The binder covered one face of a SUI1 domain-containing protein from flowering plants (Mesangiospermae). This surface was built mainly from β-strands and their connecting loops, with a further contribution from the N-terminal segment. The binder was a 63-residue miniprotein that presented two helices to it.

Target sequence: MSGLDDQIPTAFDPFADANADDSGAGSKEYVHIRVQQRNGRKSLTTVQGLKKEFSYNKILKDVKKEFCCNGTVVQDPELGQVIQLQGDQRKNVSTFLVQAGIVKKDHIKIHGF

Starting binder sequence: GPRERMISILEDILFDLLVRLIDVKAELEDAGGDDPALIREIEYLEREILMVMRMIRRLKRQQ

Backbone model:
């Protein structure tokens, strides 16, 4: 993180890339992992762009067990399924996805800090 | 503007709903997955989250 005031968005937007060329659901080659925090409270890590053939509930279950964290799968009307994790799980979930063969390291974009 | 302010408010609400949903799901797991009140709260939260997401998207598209 290059600095708190440079990298932290002023408002929480779990769909920040909804207006970008990289649409979330069915994004060609990229999985986007974001962390957001509001009012100095808990953080949320968002994972979007996983291929549709994967079971998001199974991935969530494995991630929760591996890293002892809480989370849920959320149904986004445009992006489809999105994994939400409590805490800053960016490193943990990116490592897990690569080691499990779900996503190549070069195809993960980690945002925020 | 008023549109951007409303979007920001809805995004704050969405964040709080997501945190609450995750917490209630963890409570349900600790209760063994069989607590009707927690199940009903999860169903309510999931509907509220979807509604707020749609409101945000609608406001962003009214340009």
């Amino acid at each position: 993180m290059s600095g708190l005031d440079d990298q932290i968005p002023t408002a929480f937007d779990p769909f920040a890339d909804a207006n970008a060329d990289d649409s979330g659901a069915g994004s060609k080659e990229y999985v986007h992992i974001r962390v957001q925090q509001r009012n100095g409270r808990k953080s949320l890590t968002t994972v979007q762009g996983l291929k549709k053939e994967f079971s998001y509930n199974k991935i969530l279950k494995d991630v929760k067990k591996e890293f002892c964290c809480n989370g849920t799968v959320v149904q986004d009307p445009e992006l489809g399924q999105v994994i939400q994790l409590q805490g800053d799980q960016r490193k943990n979930v990116s490592t897990f996805l690569v080691q499990a063969g779900i996503v190549k390291k070069d195809h993960i974009k980690i945002h925020g800090f | 503007g008023p549109r951007e302010r409303m979007i920001s408010i809805l995004e704050d609400i969405l964040f709080d709903l997501l945190v609450r949903l995750i917490d209630v799901k963890a409570e349900l797991e600790d209760a063994g997955g069989d607590d009707p009140a927690l199940i009903r709260e999860i169903e309510y939260l999931e509907r509220e989250i979807l509604m707020v997401m749609r409101m945000i998207r609608r406001l962003k598209r009214q340009q």

All structures and effects reported here came from computational prediction, and none was measured. Each candidate was built from, and compared with, the best design so far, called the reference, which was initially the starting design. Replacements always refer to the binder.

## Candidate 1

E11Q+V19I+L21G came out behind in the prediction. In the binder's first helix, Gln11 removed a negative charge near target Asp13 and hydrogen-bonded to the backbone of target Phe12, while Ile19 kept valine's contacts. Binder Leu18 and Met53, however, lost target Gln84 and Val74, respectively. Glycine at position 21 may have loosened the helix.

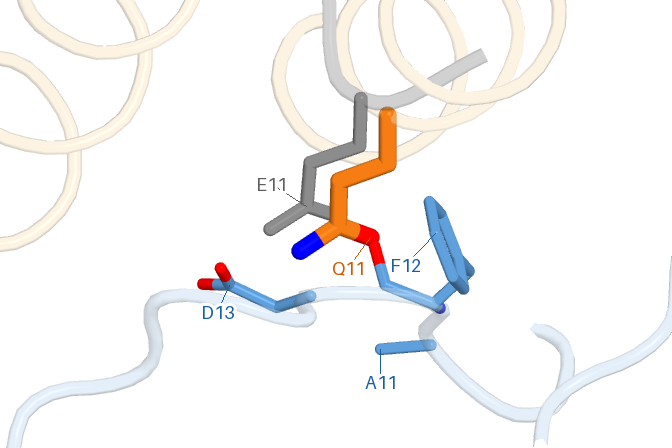
E11Q beside target Ala11, Phe12 and Asp13, with the old side chain in gray, the new one in orange and target residues in blue. Here and below, any dashes link polar atoms that lie close in one sampled model; the text goes by what most predictions agree on, which may be fewer bonds.

## Candidate 2

L18Y+D23Q+K25F+M53Y was predicted to diminish binding greatly, and no reliable pose emerged. Binder Leu18 had rested against target Leu44 and Gln84, Asp23 had paired with target Lys42, and Lys25 had hydrogen-bonded to target Thr72. The new aromatic rings may have crowded the interface as those polar links were disturbed.

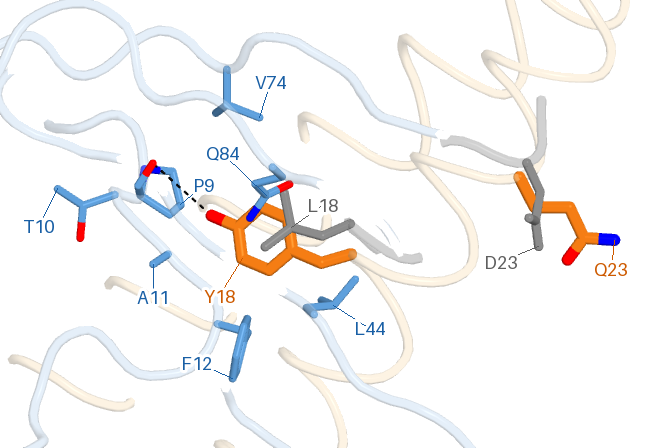
L18Y+D23Q with target residues including Phe12, Leu44, Val74 and Gln84.

## Candidate 3

With I22N+E48D+L50E+M53E, the design fell far behind in the prediction and could not be placed with confidence. Binder Ile22 had lain against target Asn70, Gly71, Thr72, Gln84 and Gln86, a patch that asparagine would probably cover poorly. In the second helix, glutamates replaced nonpolar side chains near target Asp76 and Pro77, possibly adding repulsion.

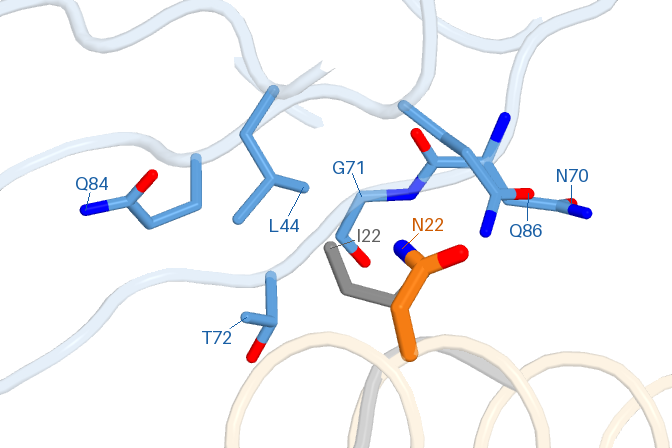
I22N overlaid on the reference pose, near target Asn70, Gly71, Thr72, Gln84 and Gln86.

## Candidate 4

E11N+V19E+I22T was predicted to diminish binding sharply, leaving the pose uncertain. Binder Val19 and Ile22, about one helical turn apart, had formed a nonpolar ridge against target Lys42, Leu44 and the region around Gly71. Making both polar plausibly raised the cost of excluding water there.

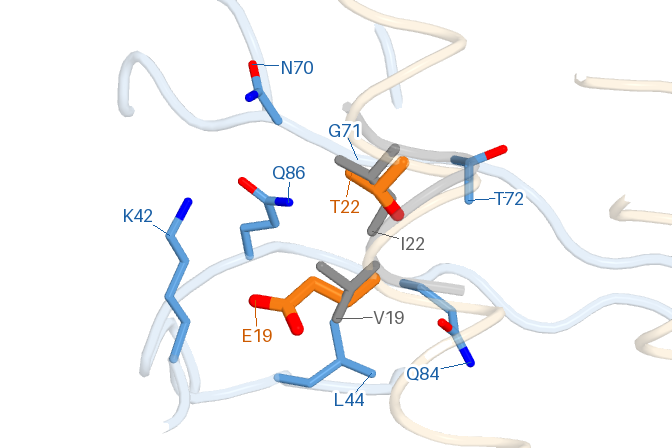
I22T+V19E with target Lys42, Leu44, Gly71, Thr72 and Gln86.

## Candidate 5

F15L+L18H+R57A+R61Q came out far behind in the prediction, without a dependable pose. The ring of binder Phe15 had spanned target Phe12, Gln36, Gln37, Arg38 and Leu44, and the two arginines had formed salt bridges with the target's acidic Asp76–Glu78 stretch. Both helices thus gave up interacting groups, and the causes could not be separated.

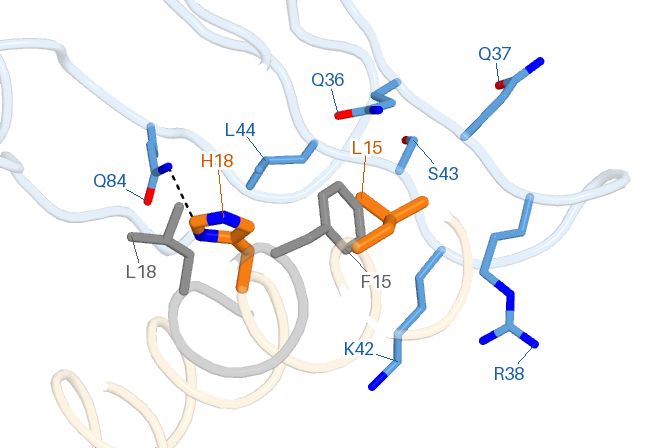
F15L+L18H near target Gln36, Arg38, Leu44 and Gln84.

## Candidate 6

For L14V+I22N+M53W, the prediction was greatly diminished binding and an unresolved pose. Binder Leu14 had touched target Pro14, and Met53 had contacted target Phe15, Val74 and Asp76. The recurrence of Asn22 again suggested a need for nonpolar cover near target Gly71, although the bulky tryptophan could also have interfered.

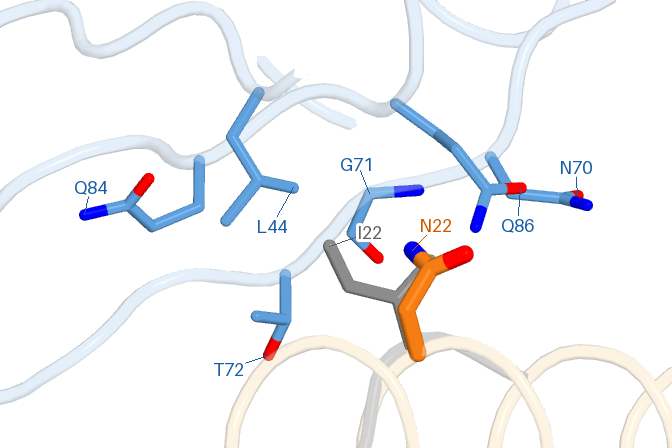
I22N superimposed on the reference pose, with target Leu44, Asn70, Gly71 and Thr72.

## Candidate 7

L14E+F15V+D16E+R57W fell well behind in the prediction, by a large margin. The pose shifted, and binder Val15 reached only Gln36 and Leu44 of the target patch that phenylalanine had covered. Binder Glu14 lost target Pro14, and Trp57 touched target Glu78 without arginine's salt bridges. Binder Glu16 still paired with target Arg38, which apparently could not offset these losses.

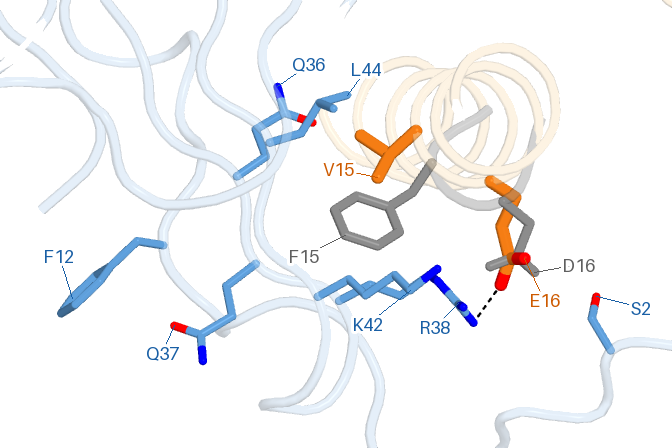
F15V+D16E beside target Phe12, Gln36, Arg38 and Leu44.

## Candidate 8

D12E+L18M+V19I+L50A was predicted to diminish binding. Binder Met18 added a contact with target Val74, and Ile19 preserved those with target Lys42 and Leu44. Binder Glu12, however, no longer formed the salt bridge to target Arg38, and Ala50 did not reach target Pro77. These peripheral losses may have outweighed the added contact.

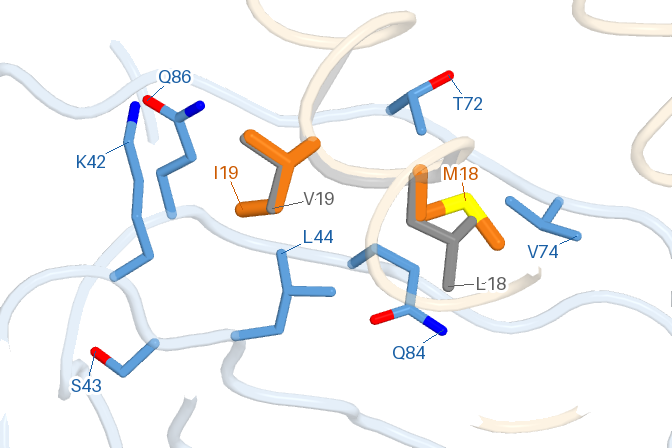
L18M+V19I with target Lys42, Leu44, Val74 and Gln84.

## Candidate 9

L18V+M53K+K60E came out far behind in the prediction, and its placement was unreliable. Valine shortened the side chain that had reached target Leu44 and Gln84, while lysine introduced a charge near target Phe15 and Val74. Binder Lys60 had paired with target Asp13, so reversing its charge could have turned attraction into repulsion.

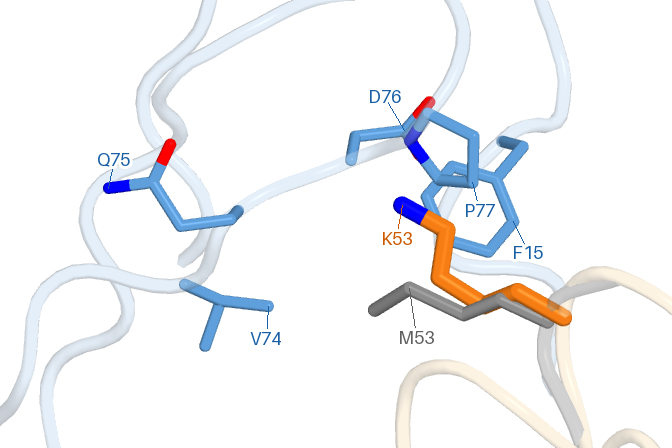
M53K laid onto the reference pose, beside target Phe15, Val74, Asp76 and Pro77.

## Candidate 10

V19E+D23E+E46Q+R54Q was predicted to diminish binding greatly. Binder Glu19 gained a salt bridge to target Arg41 and kept Leu44, but no longer lay against Lys42. Binder Glu23 lost aspartate's bonds to target Lys42 and Gln86, while positions 46 and 54 remained marginal to the interface. The new ion pair seemed a poor substitute for nonpolar cover at position 19.

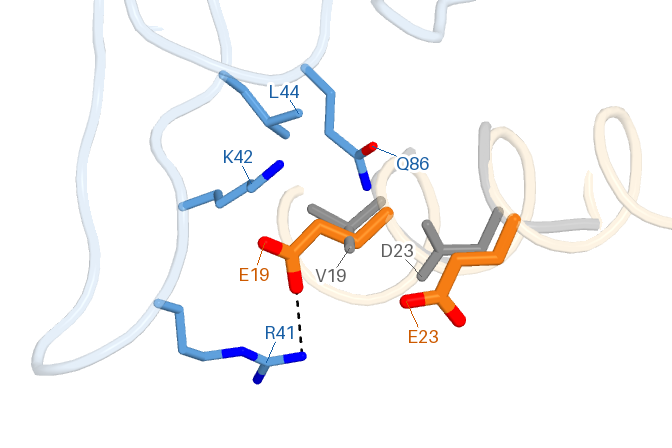
V19E+D23E near target Arg41, Lys42, Leu44 and Gln86.

## Candidate 11

I22N+M53Q+R57N left the design far behind in the prediction, with no trustworthy pose. Asn57 could not reproduce arginine's salt bridges to target Asp76 and Glu78, and Gln53 made the side chain facing target Val74 polar. Asn22 remained the leading suspect, having now accompanied a large setback in three different combinations.

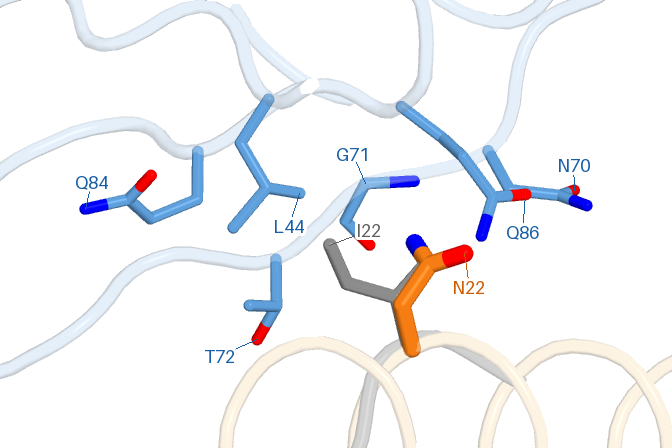
I22N modelled on the reference pose, among target Asn70, Thr72, Gln84 and Gln86.

## Candidate 12

R5E+S8D+A26D+M51F was predicted to leave binding essentially unchanged, and the reference was retained. Binder Asp8 and Glu11 formed new salt bridges to target Arg38 as Asp16 lost its own, suggesting that the arginine had largely exchanged partners. Binder Asp26 settled against target Asn70, while positions 5 and 51 stayed clear of the target.

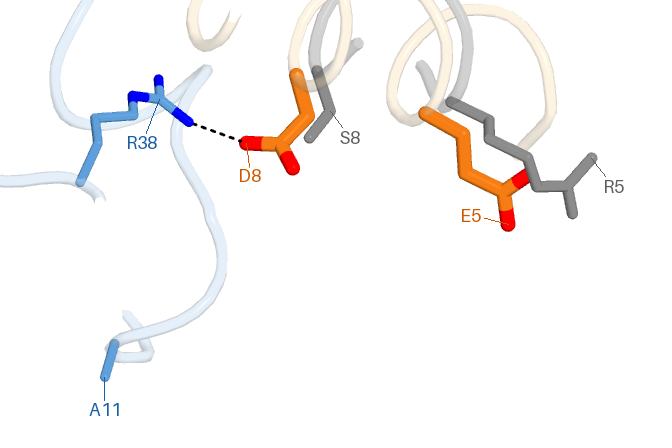
S8D+R5E with target Ala11 and Arg38.

## Candidate 13

S8A+D23E+K25E+R57Y came out about level in the prediction and was not carried forward. Binder Glu23 kept the salt bridge to target Lys42, and Glu25 kept the hydrogen bond to target Thr72 despite the reversed charge. In a shifted pose, binder Tyr57 leaned on target Leu79 instead of pairing with Asp76 and Glu78, suggesting that those salt bridges were replaceable.

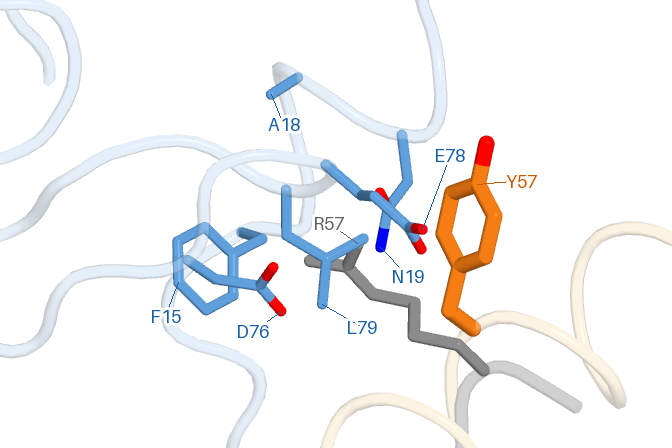
R57Y near target Phe15, Asp76, Glu78 and Leu79.

## Candidate 14

E11D+D12N+F15L+R57K was predicted to diminish binding. Binder Lys57 retained a salt bridge to target Asp76, but the pose moved and the first helix lost ground. Its Asp11 left target Phe12, Asn12 only grazed target Arg38, and Leu15 held just Gln36 and Arg38 of the former patch. Leucine probably lacked the breadth of the aromatic ring.

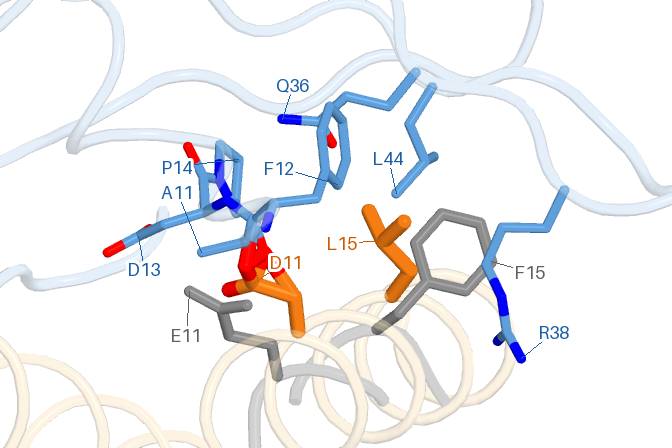
F15L+E11D beside target Phe12, Gln36, Arg38 and Leu44.

## Candidate 15

E11Q+F15L+D23M+E29K came out far behind in the prediction, and no settled pose was found. Besides shrinking binder Phe15, it removed the carboxylates that had paired with target Lys42 and Lys64. The new Lys29 could also have repelled target Lys64, further loosening that end of the first helix.

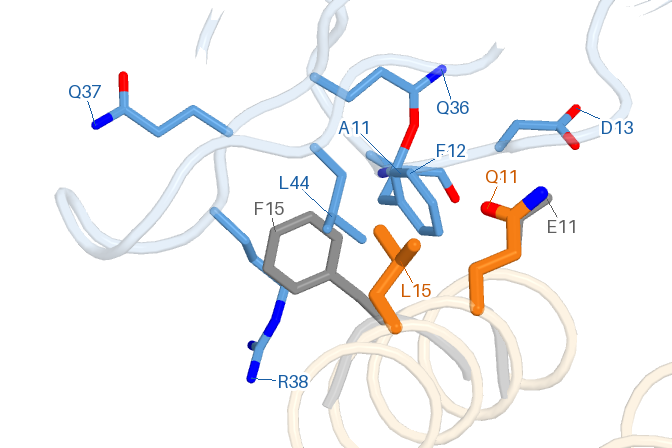
F15L+E11Q placed on the reference pose, with target Phe12, Asp13, Arg38 and Leu44.

## Candidate 16

K25E+M53Q+R54Q+R57Q was predicted to boost binding and became the reference. Binder Glu25 kept the hydrogen bond to target Thr72, and Gln54 stayed at the fringe of target Pro77. Gln53 exchanged methionine's contacts for one with Pro77, while binder Leu18 gained target Val74. Gln57 hydrogen-bonded to target Glu78 in place of the salt bridges, and binder Asp16 lost its pairing with target Arg38.

These contacts did not clearly explain the gain. Its contrast with candidate 11, which also carried Gln53, was nevertheless consistent with Asn22 having been the main liability there.

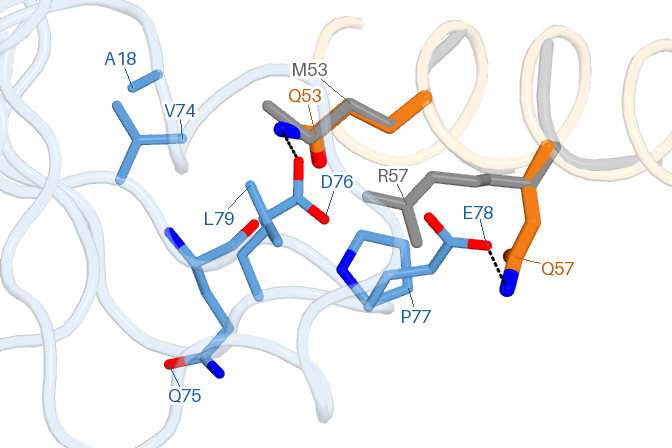
M53Q+R57Q beside target Val74, Asp76, Pro77 and Glu78.

## Candidate 17

V19W+D23E+Q57Y came out ahead in the prediction and was adopted as the reference. Binder Trp19 retained valine's contacts with target Lys42 and Leu44 and extended to Ser43 and Gln86. Binder Glu23 gave up the hydrogen bond to Gln86, and Tyr57 rested against target Glu78 without hydrogen-bonding to it. The broad indole ring plausibly covered more of the strand surface, although no candidate isolated its effect.

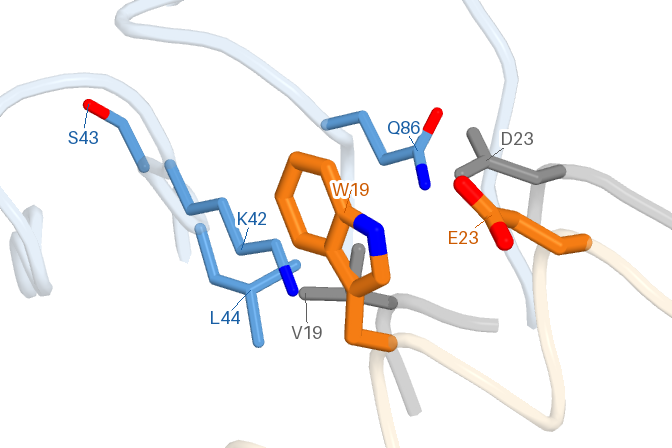
V19W+D23E with target Lys42, Ser43, Leu44 and Gln86.

## Candidate 18

F15Y+I22M+Q53N+R61V was predicted to diminish binding greatly. Binder Met22 extended to target Leu44 and Leu85, but the pose shifted and Tyr15 kept only target Arg38 and Leu44. Binder Trp19 lost target Ser43, and the second helix gave up contacts from Leu50 to target Pro77 and from position 53 to Asp76, along with the Arg61 salt bridge to Glu78. The added hydroxyl or the longer methionine may have unseated the binder.

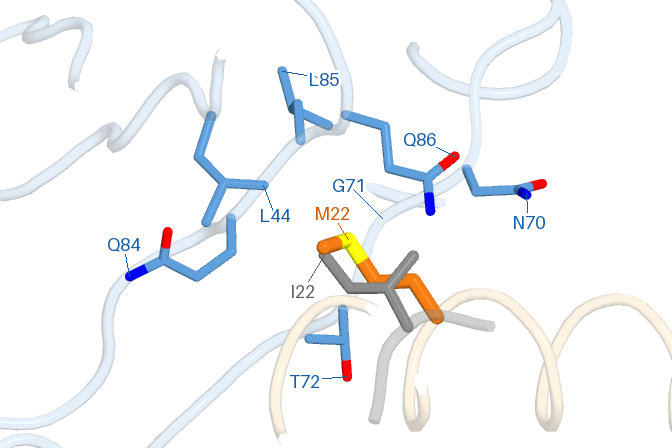
I22M among target Leu44, Gly71, Thr72, Leu85 and Gln86.

## The resulting design

Candidate 17 was the best design overall. It differed from the start by V19W+D23E+K25E+M53Q+R54Q+R57Y, came out far ahead of it in the prediction, and had a confidently modelled interface.

Final binder sequence: GPRERMISILEDILFDLLWRLIEVEAELEDAGGDDPALIREIEYLEREILMVQQMIYRLKRQQ

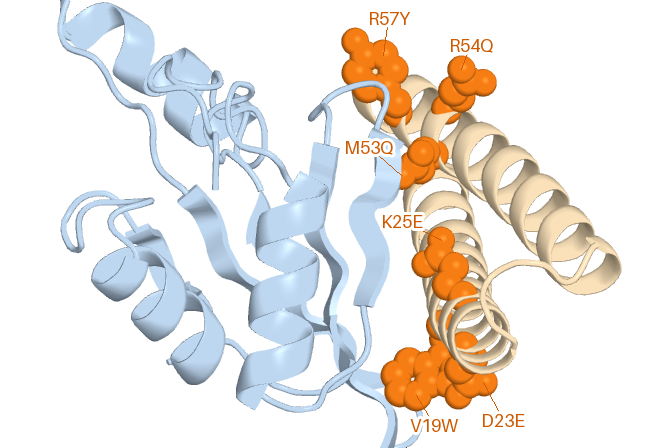
The final complex, with the target in pale blue, the binder in pale orange and side chains that differ from the start as orange spheres.

Because replacements were always made in groups, the preferences at individual positions remained inferences. The predictions favored a nonpolar stripe along the binder's first helix: Phe15 across target Gln36, Arg38 and Leu44; Leu18 against target Leu44, Val74 and Gln84; Trp19 over target Lys42–Leu44 and Gln86; and Ile22 on target Asn70–Thr72, Gln84 and Gln86. Every candidate that altered position 15, 18 or 22 fell behind, even with conservative replacements. Position 19 accommodated a large aromatic ring, whereas candidates with isoleucine or glutamate there fared worse.

Around this stripe, the favored design kept acidic Asp12 and Glu29 opposite target Arg38 and Lys64, and a hydrogen-bonding side chain at position 25 for target Thr72. On the second helix, Leu50, Gln53, Gln54 and Tyr57 covered the target's Asp76–Glu78 stretch, with Arg61 supplying a salt bridge and no charge required at position 57. The predictions argued against shrinking the stripe's side chains or making them polar, placing glycine within the first helix, and setting like charges opposite target Lys64 or Asp13.